# Reading an antibody interface with a PqqD family protein

The starting design is an antibody Fv that sits against a partly helical surface of its target, a PqqD family protein from Megasphaera massiliensis. All structures and binding changes here are computational predictions, not observations.

Target sequence: MEYKVVYDWIKDKKPLNKALKSKDNQDLLIVCSSSLDIYYFNTTAALILKAANGKNTVDEIKKMFLMRFEVDESQLETDLVDTIRDLQWKNLIVLEA

Starting design: VH: QVQLVQSGAELKKPGASVKLSCKASGYTSTDYIISWVKQATGQGLEWIGEIFPQFDVTYYNEKFKGRATLTADKSTSTAYMELRSLRSEDSAVYFCARGNNRGALDIWGTGTTVTVSS VL: DIQMTQSPSSLSASVGDRVTITCKASDHIYKSLAWYQQKPGQAPRLLISGASTLQTGVPSRFSGSGTGKDYTLTISSLQPEDFATYYCQQLYKWPLTFGGGTKVEIK

Computed backbone of the complex, before any changes:
């Protein structure tokens, strides 16, 4: 399935952070999942988790990144799809309507 | 004209709180980041944090996390910074500034002087 | 946190001199860097964003360059109004740290 098709499907969903606890430590975000697994995230995933408040759509999170970083929009959409899939797999976010 | 108008000087005692305001005019305030920067007398610039008013998302310098709270009121185009449990080392000029699409601070307020003394 | 080491901390120069100020980041910042000018009693003024892009209204004697960890602000011919303190800021990773500043004074 092409990244554009996947992005269009999720762009109006509202990510909600399901982590039990998180803490910034130097350049990493340390996150505890509901299954008590510990994960370490770099800048991109940390930004998504901090913006995943159940009120912002994926497309709004993209706009937030574009306001802050000079990046290619198509590449950003690809990166968002990949990161959101990883966070879903780890039970750290859900996508709500 | 594009500008950020900051609230007036504050004199506080240790342990008190202060809430500073930063009103945007001349542009669509929800399209831009607002950052807060501290400058103590004779010192350099220290980044406190930033807010995305459209999305109610904030990022803080760890030094200020737990004591600083950034908020924004979209209906009045006003950003706020509250600093709690004030100490003498919090005496400084506090600037608000608008970030462009590279995060660079292209419009600055004139600053609010906060003096903390017993 | 990415540390920004700015040098020199101060310098003395004459009108017409070429002035060079450097910032070194403790990690790669991929040209995500701004330069500011601040005069006493005033707010900072943005000069350059993206390491090399001149802000509208800033004189062309100001230029920025650099890549990786090493960045430079150059004033090609110093003018009387350029005596100020200059700061860099990295914008790559939170917290968005400033350099310690470079005070440019009259010789």
């Amino acid at each position: 399935m092409e990244y554009k098709v996947v992005y269009d499907w999720i762009k109006d969903k509202k990510p909600l952070n399901k982590a039990l606890k998180s803490k910034d430590n130097q350049d990493l975000l340390i996150v505890c999942s509901s299954s008590l697994d510990i994960y370490y995230f770099n800048t991109t995933a940390a930004l998504i988790l901090k913006a995943a408040n159940g009120k912002n759509t994926v497309d709004e999170i993209k706009k937030m990144f574009l306001m802050r970083f000079e990046v290619d929009e198509s590449q950003l959409e690809t990166d968002l799809v990949d990161t959101i899939r990883d966070l879903q797999w780890k039970n750290l976010i859900v996508l709500e309507a | 004209q594009v500008q950020l108008v900051q609230s007036g000087a504050e004199l506080k005692k240790p342990g008190a709180s202060v809430k500073l305001s930063c009103k945007a005019s001349g542009y669509t305030s929800t399209d831009y980041i607002i950052s807060w920067v501290k400058q103590a007398t004779g010192q350099g610039l220290e980044w406190i944090g930033e807010i995305f008013p459209q999305f109610d998302v904030t990022y803080y310098n760890e030094k200020f996390k737990g004591r600083a709270t950034l908020t924004a009121d979209k209906s009045t185009s006003t950003a706020y910074m509250e600093l709690r449990s004030l100490r003498s080392e919090d005496s400084a000029v506090y600037f608000c500034a608008r970030g462009n699409n590279r995060g660079a601070l292209d419009i600055w307020g004139t600053g609010t002087t906060v003096t903390v003394s017993s | 946190d990415i540390q920004m080491t700015q040098s020199p901390s101060s310098l003395s120069a004459s009108v017409g001199d070429r002035v060079t100020i450097t910032c070194k980041a403790s990690d790669h910042i991929y040209k995500s860097l701004a330069w500011y000018q601040q005069k006493p009693g005033q707010a900072p003024r943005l000069l350059i964003s993206g390491a090399s892009t001149l802000q509208t209204g800033v004189p062309s004697r100001f230029s920025g360059s650099g890549t990786g960890k090493d960045y430079t602000l150059t004033i090609s011919s110093l003018q009387p109004e350029d005596f100020a303190t200059y700061y860099c800021q990295q914008l790559y990773k939170w917290p968005l740290t400033f350099g310690g500043g470079t005070k440019v004074e009259i010789k």

Antibody residues are marked HC (heavy chain) or LC (light chain) and numbered sequentially along each chain. Unmarked residues belong to the target.

HC Ile33, HC Phe52 and HC Phe55 cover the helix carrying Met64, Met67 and Arg68. HC Glu50 forms a salt bridge with Arg68, and HC Arg102 with Glu70, while LC Trp94 rests against Leu47 and Phe69. Each round is compared with the working design, the best so far.

## Round 1

Q: Are HC Phe52→Leu and HC Phe55→Ile together positive, negative or null for predicted affinity?

A: Strongly negative, most likely. These CDR-H2 rings lie against Met64 and its neighbours, and the variant cannot be placed reliably. Smaller aliphatic side chains may cover the helix too poorly. Both mutations are dropped.

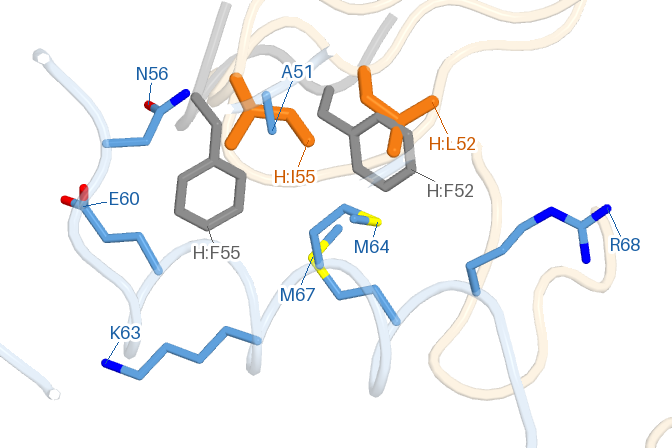
HC Phe52→Leu and HC Phe55→Ile near Met64, Met67 and Arg68, with old side chains gray, new ones orange and target residues blue. These views use one predicted model apiece and draw its polar contacts as dashes; the text follows the consensus of the predictions, so the two can differ.

## Round 2

Q: Is the set HC Glu50→Asp, HC Tyr59→Phe, HC Asn101→Gly and HC Arg102→Ile affinity-enhancing, affinity-reducing or affinity-neutral?

A: Affinity-neutral, by prediction. Both salt bridges disappear, as does the hydrogen bond from HC Tyr59 to the Leu47 backbone. HC Phe59 keeps the packing, and HC Ile102 touches Glu70 and gains a backbone hydrogen bond with Arg68, which may compensate. The working design stays.

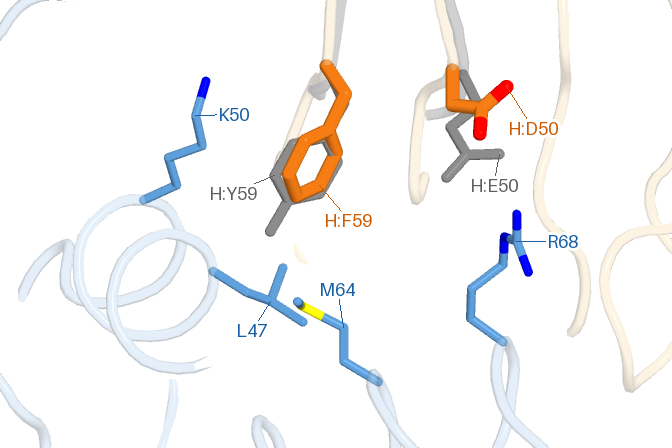
HC Tyr59→Phe and HC Glu50→Asp near Leu47, Lys50 and Arg68.

## Round 3

Q: How does LC Thr53→Lys fare against the working design?

A: It is predicted to fare about equally. Neither residue at this CDR-L2 position makes lasting contact with the target here, so the added charge has no steady partner. It is not adopted.

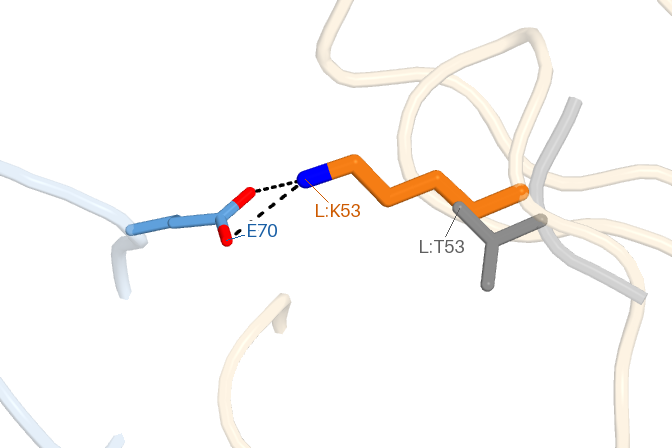
LC Thr53→Lys with Glu70.

## Round 4

Q: What do HC Asp31→Ile, HC Glu50→Gln, HC Asn101→Lys and HC Arg102→Thr do to the interaction?

A: They are predicted to loosen it greatly. The charges pairing with Arg68 and Glu70 go, and no dependable pose emerges. Round 2 tolerates losing both bridges, so that alone is an incomplete explanation. The set is discarded.

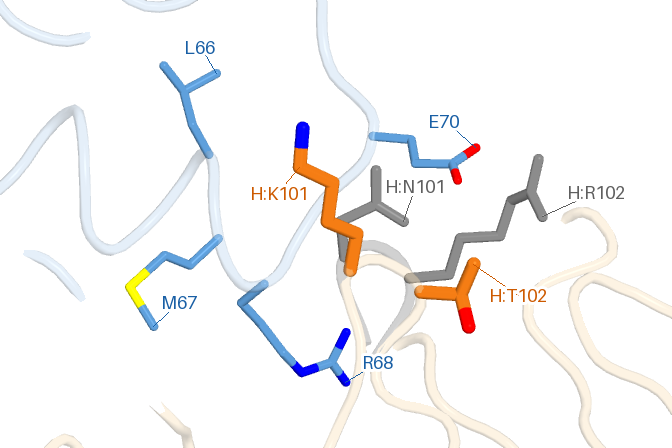
HC Asn101→Lys and HC Arg102→Thr near Met67, Arg68 and Glu70.

## Round 5

Q: Would you rate HC Phe55→Met positive, negative or null for affinity?

A: Negative, the prediction says. The original ring spans Asn56, Glu60, Lys63, Met64 and Met67; with methionine, the pose is uncertain. A flexible hydrophobic chain seems a poor substitute for that broad, rigid surface. The phenylalanine stays.

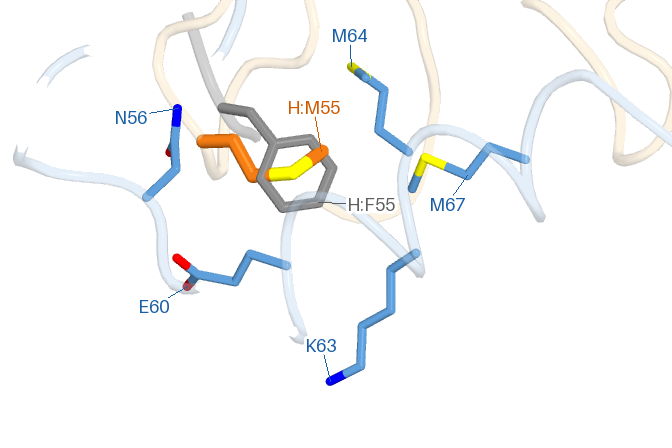
HC Phe55→Met among Asn56, Glu60, Lys63, Met64 and Met67.

## Round 6

Q: How would you categorise HC Asp56→Glu, HC Tyr59→Arg, LC Leu91→Ala and LC Leu96→Phe together?

A: Affinity-reducing, as computed. Both leucines originally contact Arg68, and the new arginine could bring positive charge near Lys50. Without a trustworthy pose, no single cause can be identified. None is kept.

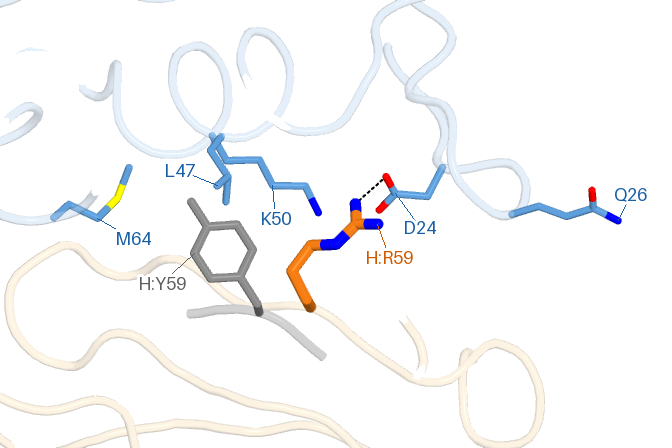
HC Tyr59→Arg near Asp24, Leu47 and Lys50.

## Round 7

Q: How does the variant with HC Asp31→Arg, HC Phe55→Tyr, HC Val57→Tyr and HC Asn101→Phe fare?

A: It is expected to fare far worse. All four side chains grow, including two already packed against Met64. Crowding is plausible, though no reliable pose confirms it. The working design is unchanged.

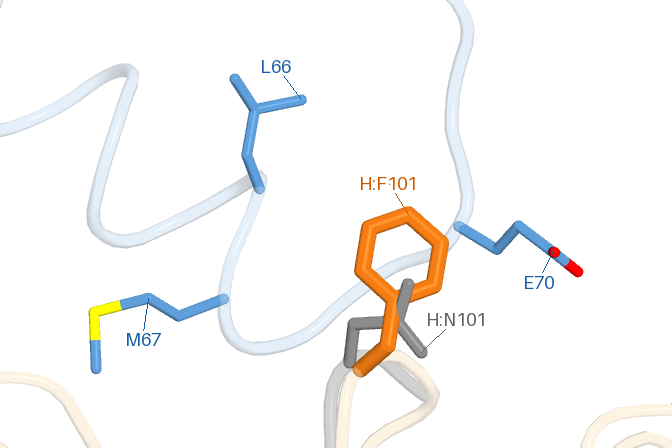
HC Asn101→Phe near Leu66, Met67 and Glu70, with the variant laid onto the earlier design's pose.

## Round 8

Q: What does HC Phe52→Ile do to the interaction?

A: It loosens it greatly in the prediction, leaving no convincing pose. The lost ring lies against Met64 and Arg68, and aromatic faces suit both methionine and arginine. Together with round 1, this suggests that greasiness alone is insufficient here. The ring stays.

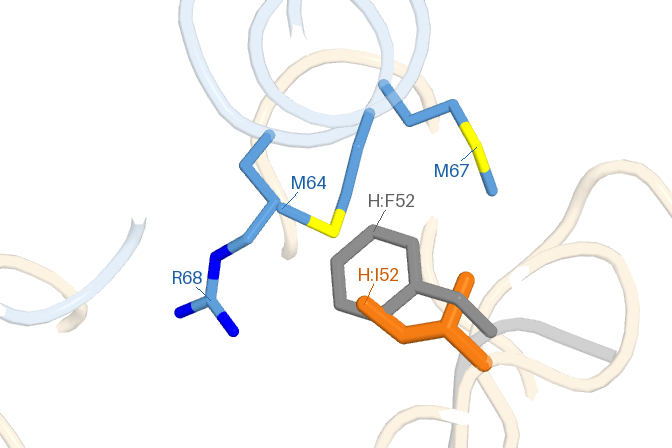
HC Phe52→Ile beside Met64, Met67 and Arg68.

## Round 9

Q: Are LC Tyr92→Asn and LC Pro95→Ser positive, negative or null for predicted affinity?

A: Positive, most likely. LC residue 92 trades a glancing contact with Phe69 for one with Thr43, and LC residue 95 has no steady contact either way. Elsewhere, HC Gly103 gains a backbone hydrogen bond with Arg68, so the benefit may come indirectly from reshaping CDR-L3. Both mutations enter the working design.

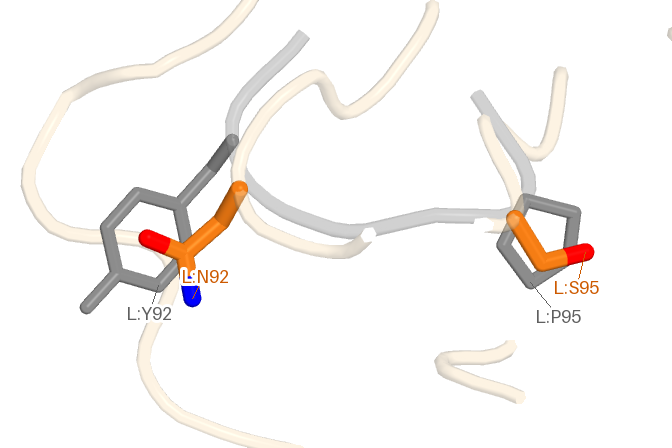
LC Tyr92→Asn and LC Pro95→Ser, with no target residue close enough to draw.

## Round 10

Q: Which affinity category fits HC Phe55→His, HC Tyr59→Asp, HC Asn100→Tyr and HC Gly103→Glu?

A: Affinity-reducing, by prediction. HC His55 adds a hydrogen bond to the Glu60 backbone. HC Asp59 pairs with Lys50 but approaches Asp24, while HC Glu103 loses the Arg68 bond and sits near Glu70, whose bridge to HC Arg102 breaks. Repulsion between acids may outweigh the gains. The set is dropped.

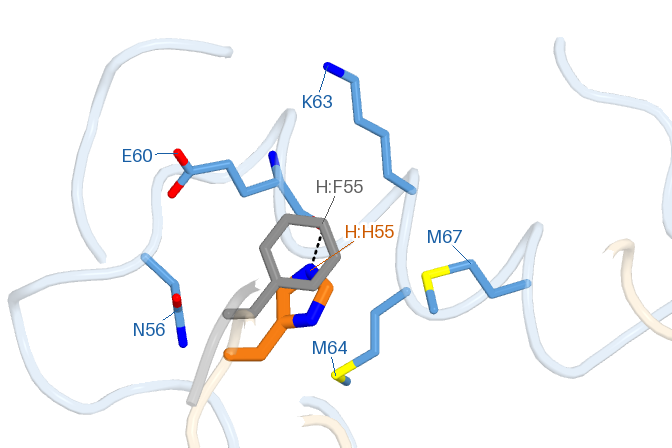
HC Phe55→His near Asn56, Glu60 and Met64.

## Round 11

Q: How does HC Tyr59→Val fare against the working design?

A: It is predicted to fare better. Valine gives up the Leu47 hydrogen bond and only grazes Leu47 and Lys50, yet HC Phe55 now packs against Lys63 and LC Trp94 against Asp27. A small, uncharged side chain may let its neighbours settle more favorably. The valine is carried forward.

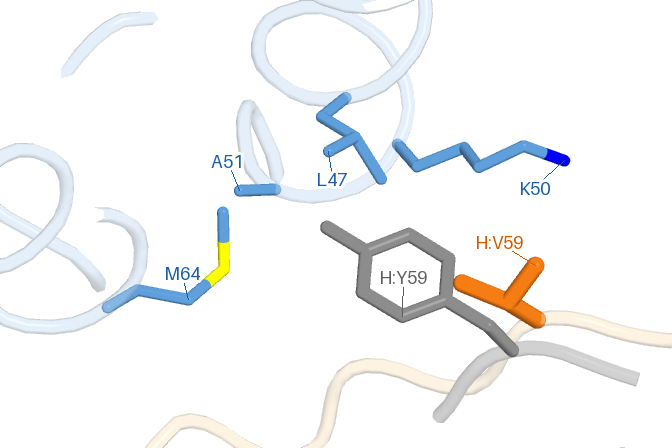
HC Tyr59→Val near Leu47 and Lys50.

## Round 12

Q: What do HC Leu105→Glu, LC Thr53→Lys and LC Leu96→Ala do to the interaction?

A: They tighten the modelled interaction. LC Lys53 replaces HC Arg102 as the salt-bridge partner of Glu70, and HC Glu50 packs against Arg68. HC Glu105 makes no steady contact, and LC Ala96 only brushes Arg68. The lysine alone is neutral in round 3, so any benefit from it probably depends on context. All three are kept.

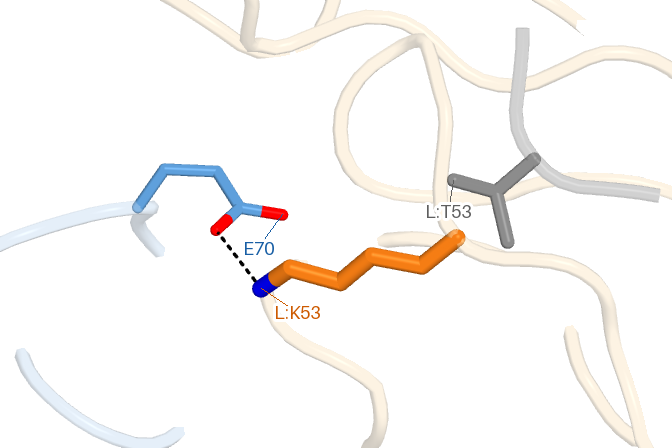
LC Thr53→Lys with Glu70.

## Round 13

Q: Is the set HC Val57→Gln, HC Arg102→Trp, LC Ser32→Arg and LC Lys53→Asn positive, negative or null for affinity?

A: Strongly negative, as predicted. HC Arg102 has been hydrogen-bonding to the backbone of Leu66, Met67, Phe69 and Val71; tryptophan merely packs against Glu70. The LC Lys53 salt bridge vanishes, the pose shifts, and HC Phe55 leaves Asn56. These combined losses probably explain the drop. None is adopted.

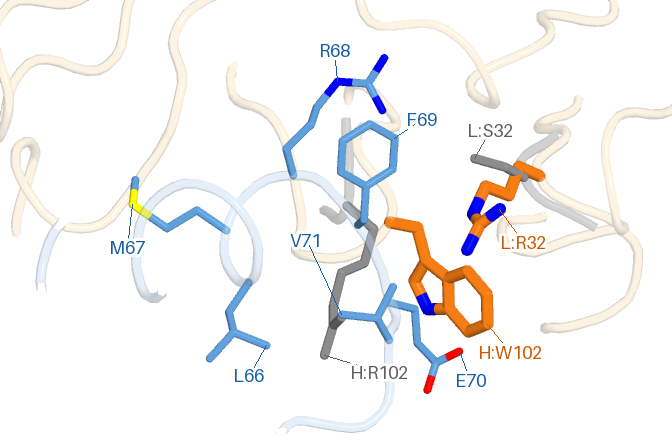
HC Arg102→Trp and LC Ser32→Arg near Leu66, Phe69, Glu70 and Val71.

## Round 14

Q: How would you categorise HC Tyr32→Ile, HC Asn101→Arg, HC Ala104→Gly and HC Asp106→Ile?

A: Affinity-enhancing, as computed. HC Arg101 makes a backbone hydrogen bond with Met67 and packs against Arg68 despite their like charges. The other three touch little or nothing, but LC Leu91 gains packing on Arg68 and LC Trp94 on Leu47. CDR-H3 may fit better, though no mutation is isolated. All four join the working design.

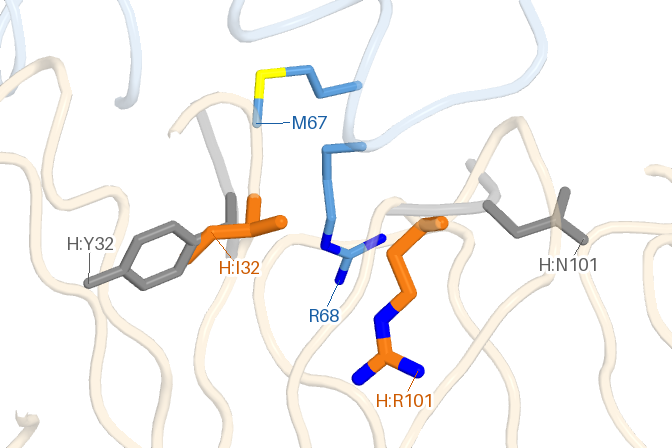
HC Asn101→Arg and HC Tyr32→Ile near Met67 and Arg68.

## Round 15

Q: How does LC Leu91→Gly fare?

A: About equally, the prediction says. Glycine loses the packing against Arg68 but preserves the backbone hydrogen bond to it, suggesting that the main chain matters more here. The leucine stays.

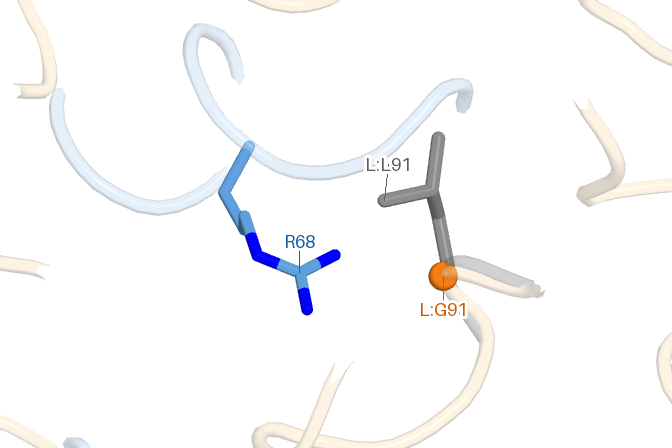
LC Leu91→Gly beside Arg68.

## Round 16

Q: What do HC Ile33→Val, HC Phe55→Gly and HC Val57→Trp do to the interaction?

A: They are expected to loosen it greatly, and the variant has no dependable pose. Two side chains covering Met67 shrink, while a bulky ring replaces the valine beside Lys50, Ala51 and Met64. Gaps and crowding could both contribute. The set is discarded.

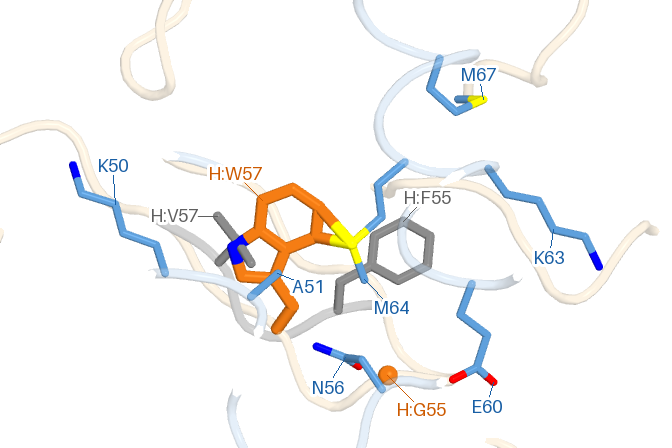
HC Phe55→Gly and HC Val57→Trp near Ala51, Met64 and Met67.

## The overall best design

The working design from round 14 is the best, combining the mutations of rounds 9, 11, 12 and 14. It is predicted to bind far better than the start, with a confidently modelled interface.

Final design: VH: QVQLVQSGAELKKPGASVKLSCKASGYTSTDIIISWVKQATGQGLEWIGEIFPQFDVTVYNEKFKGRATLTADKSTSTAYMELRSLRSEDSAVYFCARGNRRGGEIIWGTGTTVTVSS VL: DIQMTQSPSSLSASVGDRVTITCKASDHIYKSLAWYQQKPGQAPRLLISGASKLQTGVPSRFSGSGTGKDYTLTISSLQPEDFATYYCQQLNKWSATFGGGTKVEIK

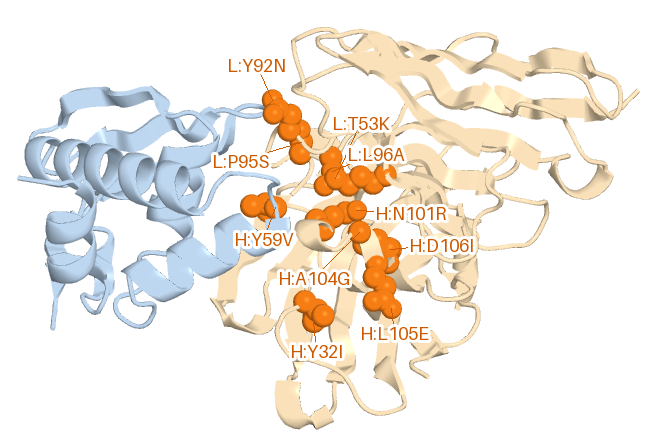
The whole final complex, with the target pale blue, the binder pale orange and side chains that differ from the start as orange spheres.

## What this target wants

The predictions favor phenylalanines at HC 52 and HC 55 over the Met64 helix, flanked by HC Ile33 and HC Val57. At HC 59, they favor a small, uncharged valine.

Around Arg68, the favored design combines the HC Glu50 salt bridge with backbone hydrogen bonds from CDR-L3. HC Arg101 and HC Arg102 engage the target backbone around Met67, LC Lys53 pairs with Glu70, and LC Trp94 spreads across Asp27, Thr43, Leu47 and Lys50. These supporting positions are less firmly established, since they are changed only in groups, depend on context or go untested.

The clearest thing to avoid is replacing either CDR-H2 phenylalanine. With weaker evidence from grouped mutations, the predictions also disfavor bulk at HC 57, charge at HC 59 and an acid at HC 103 beside Glu70.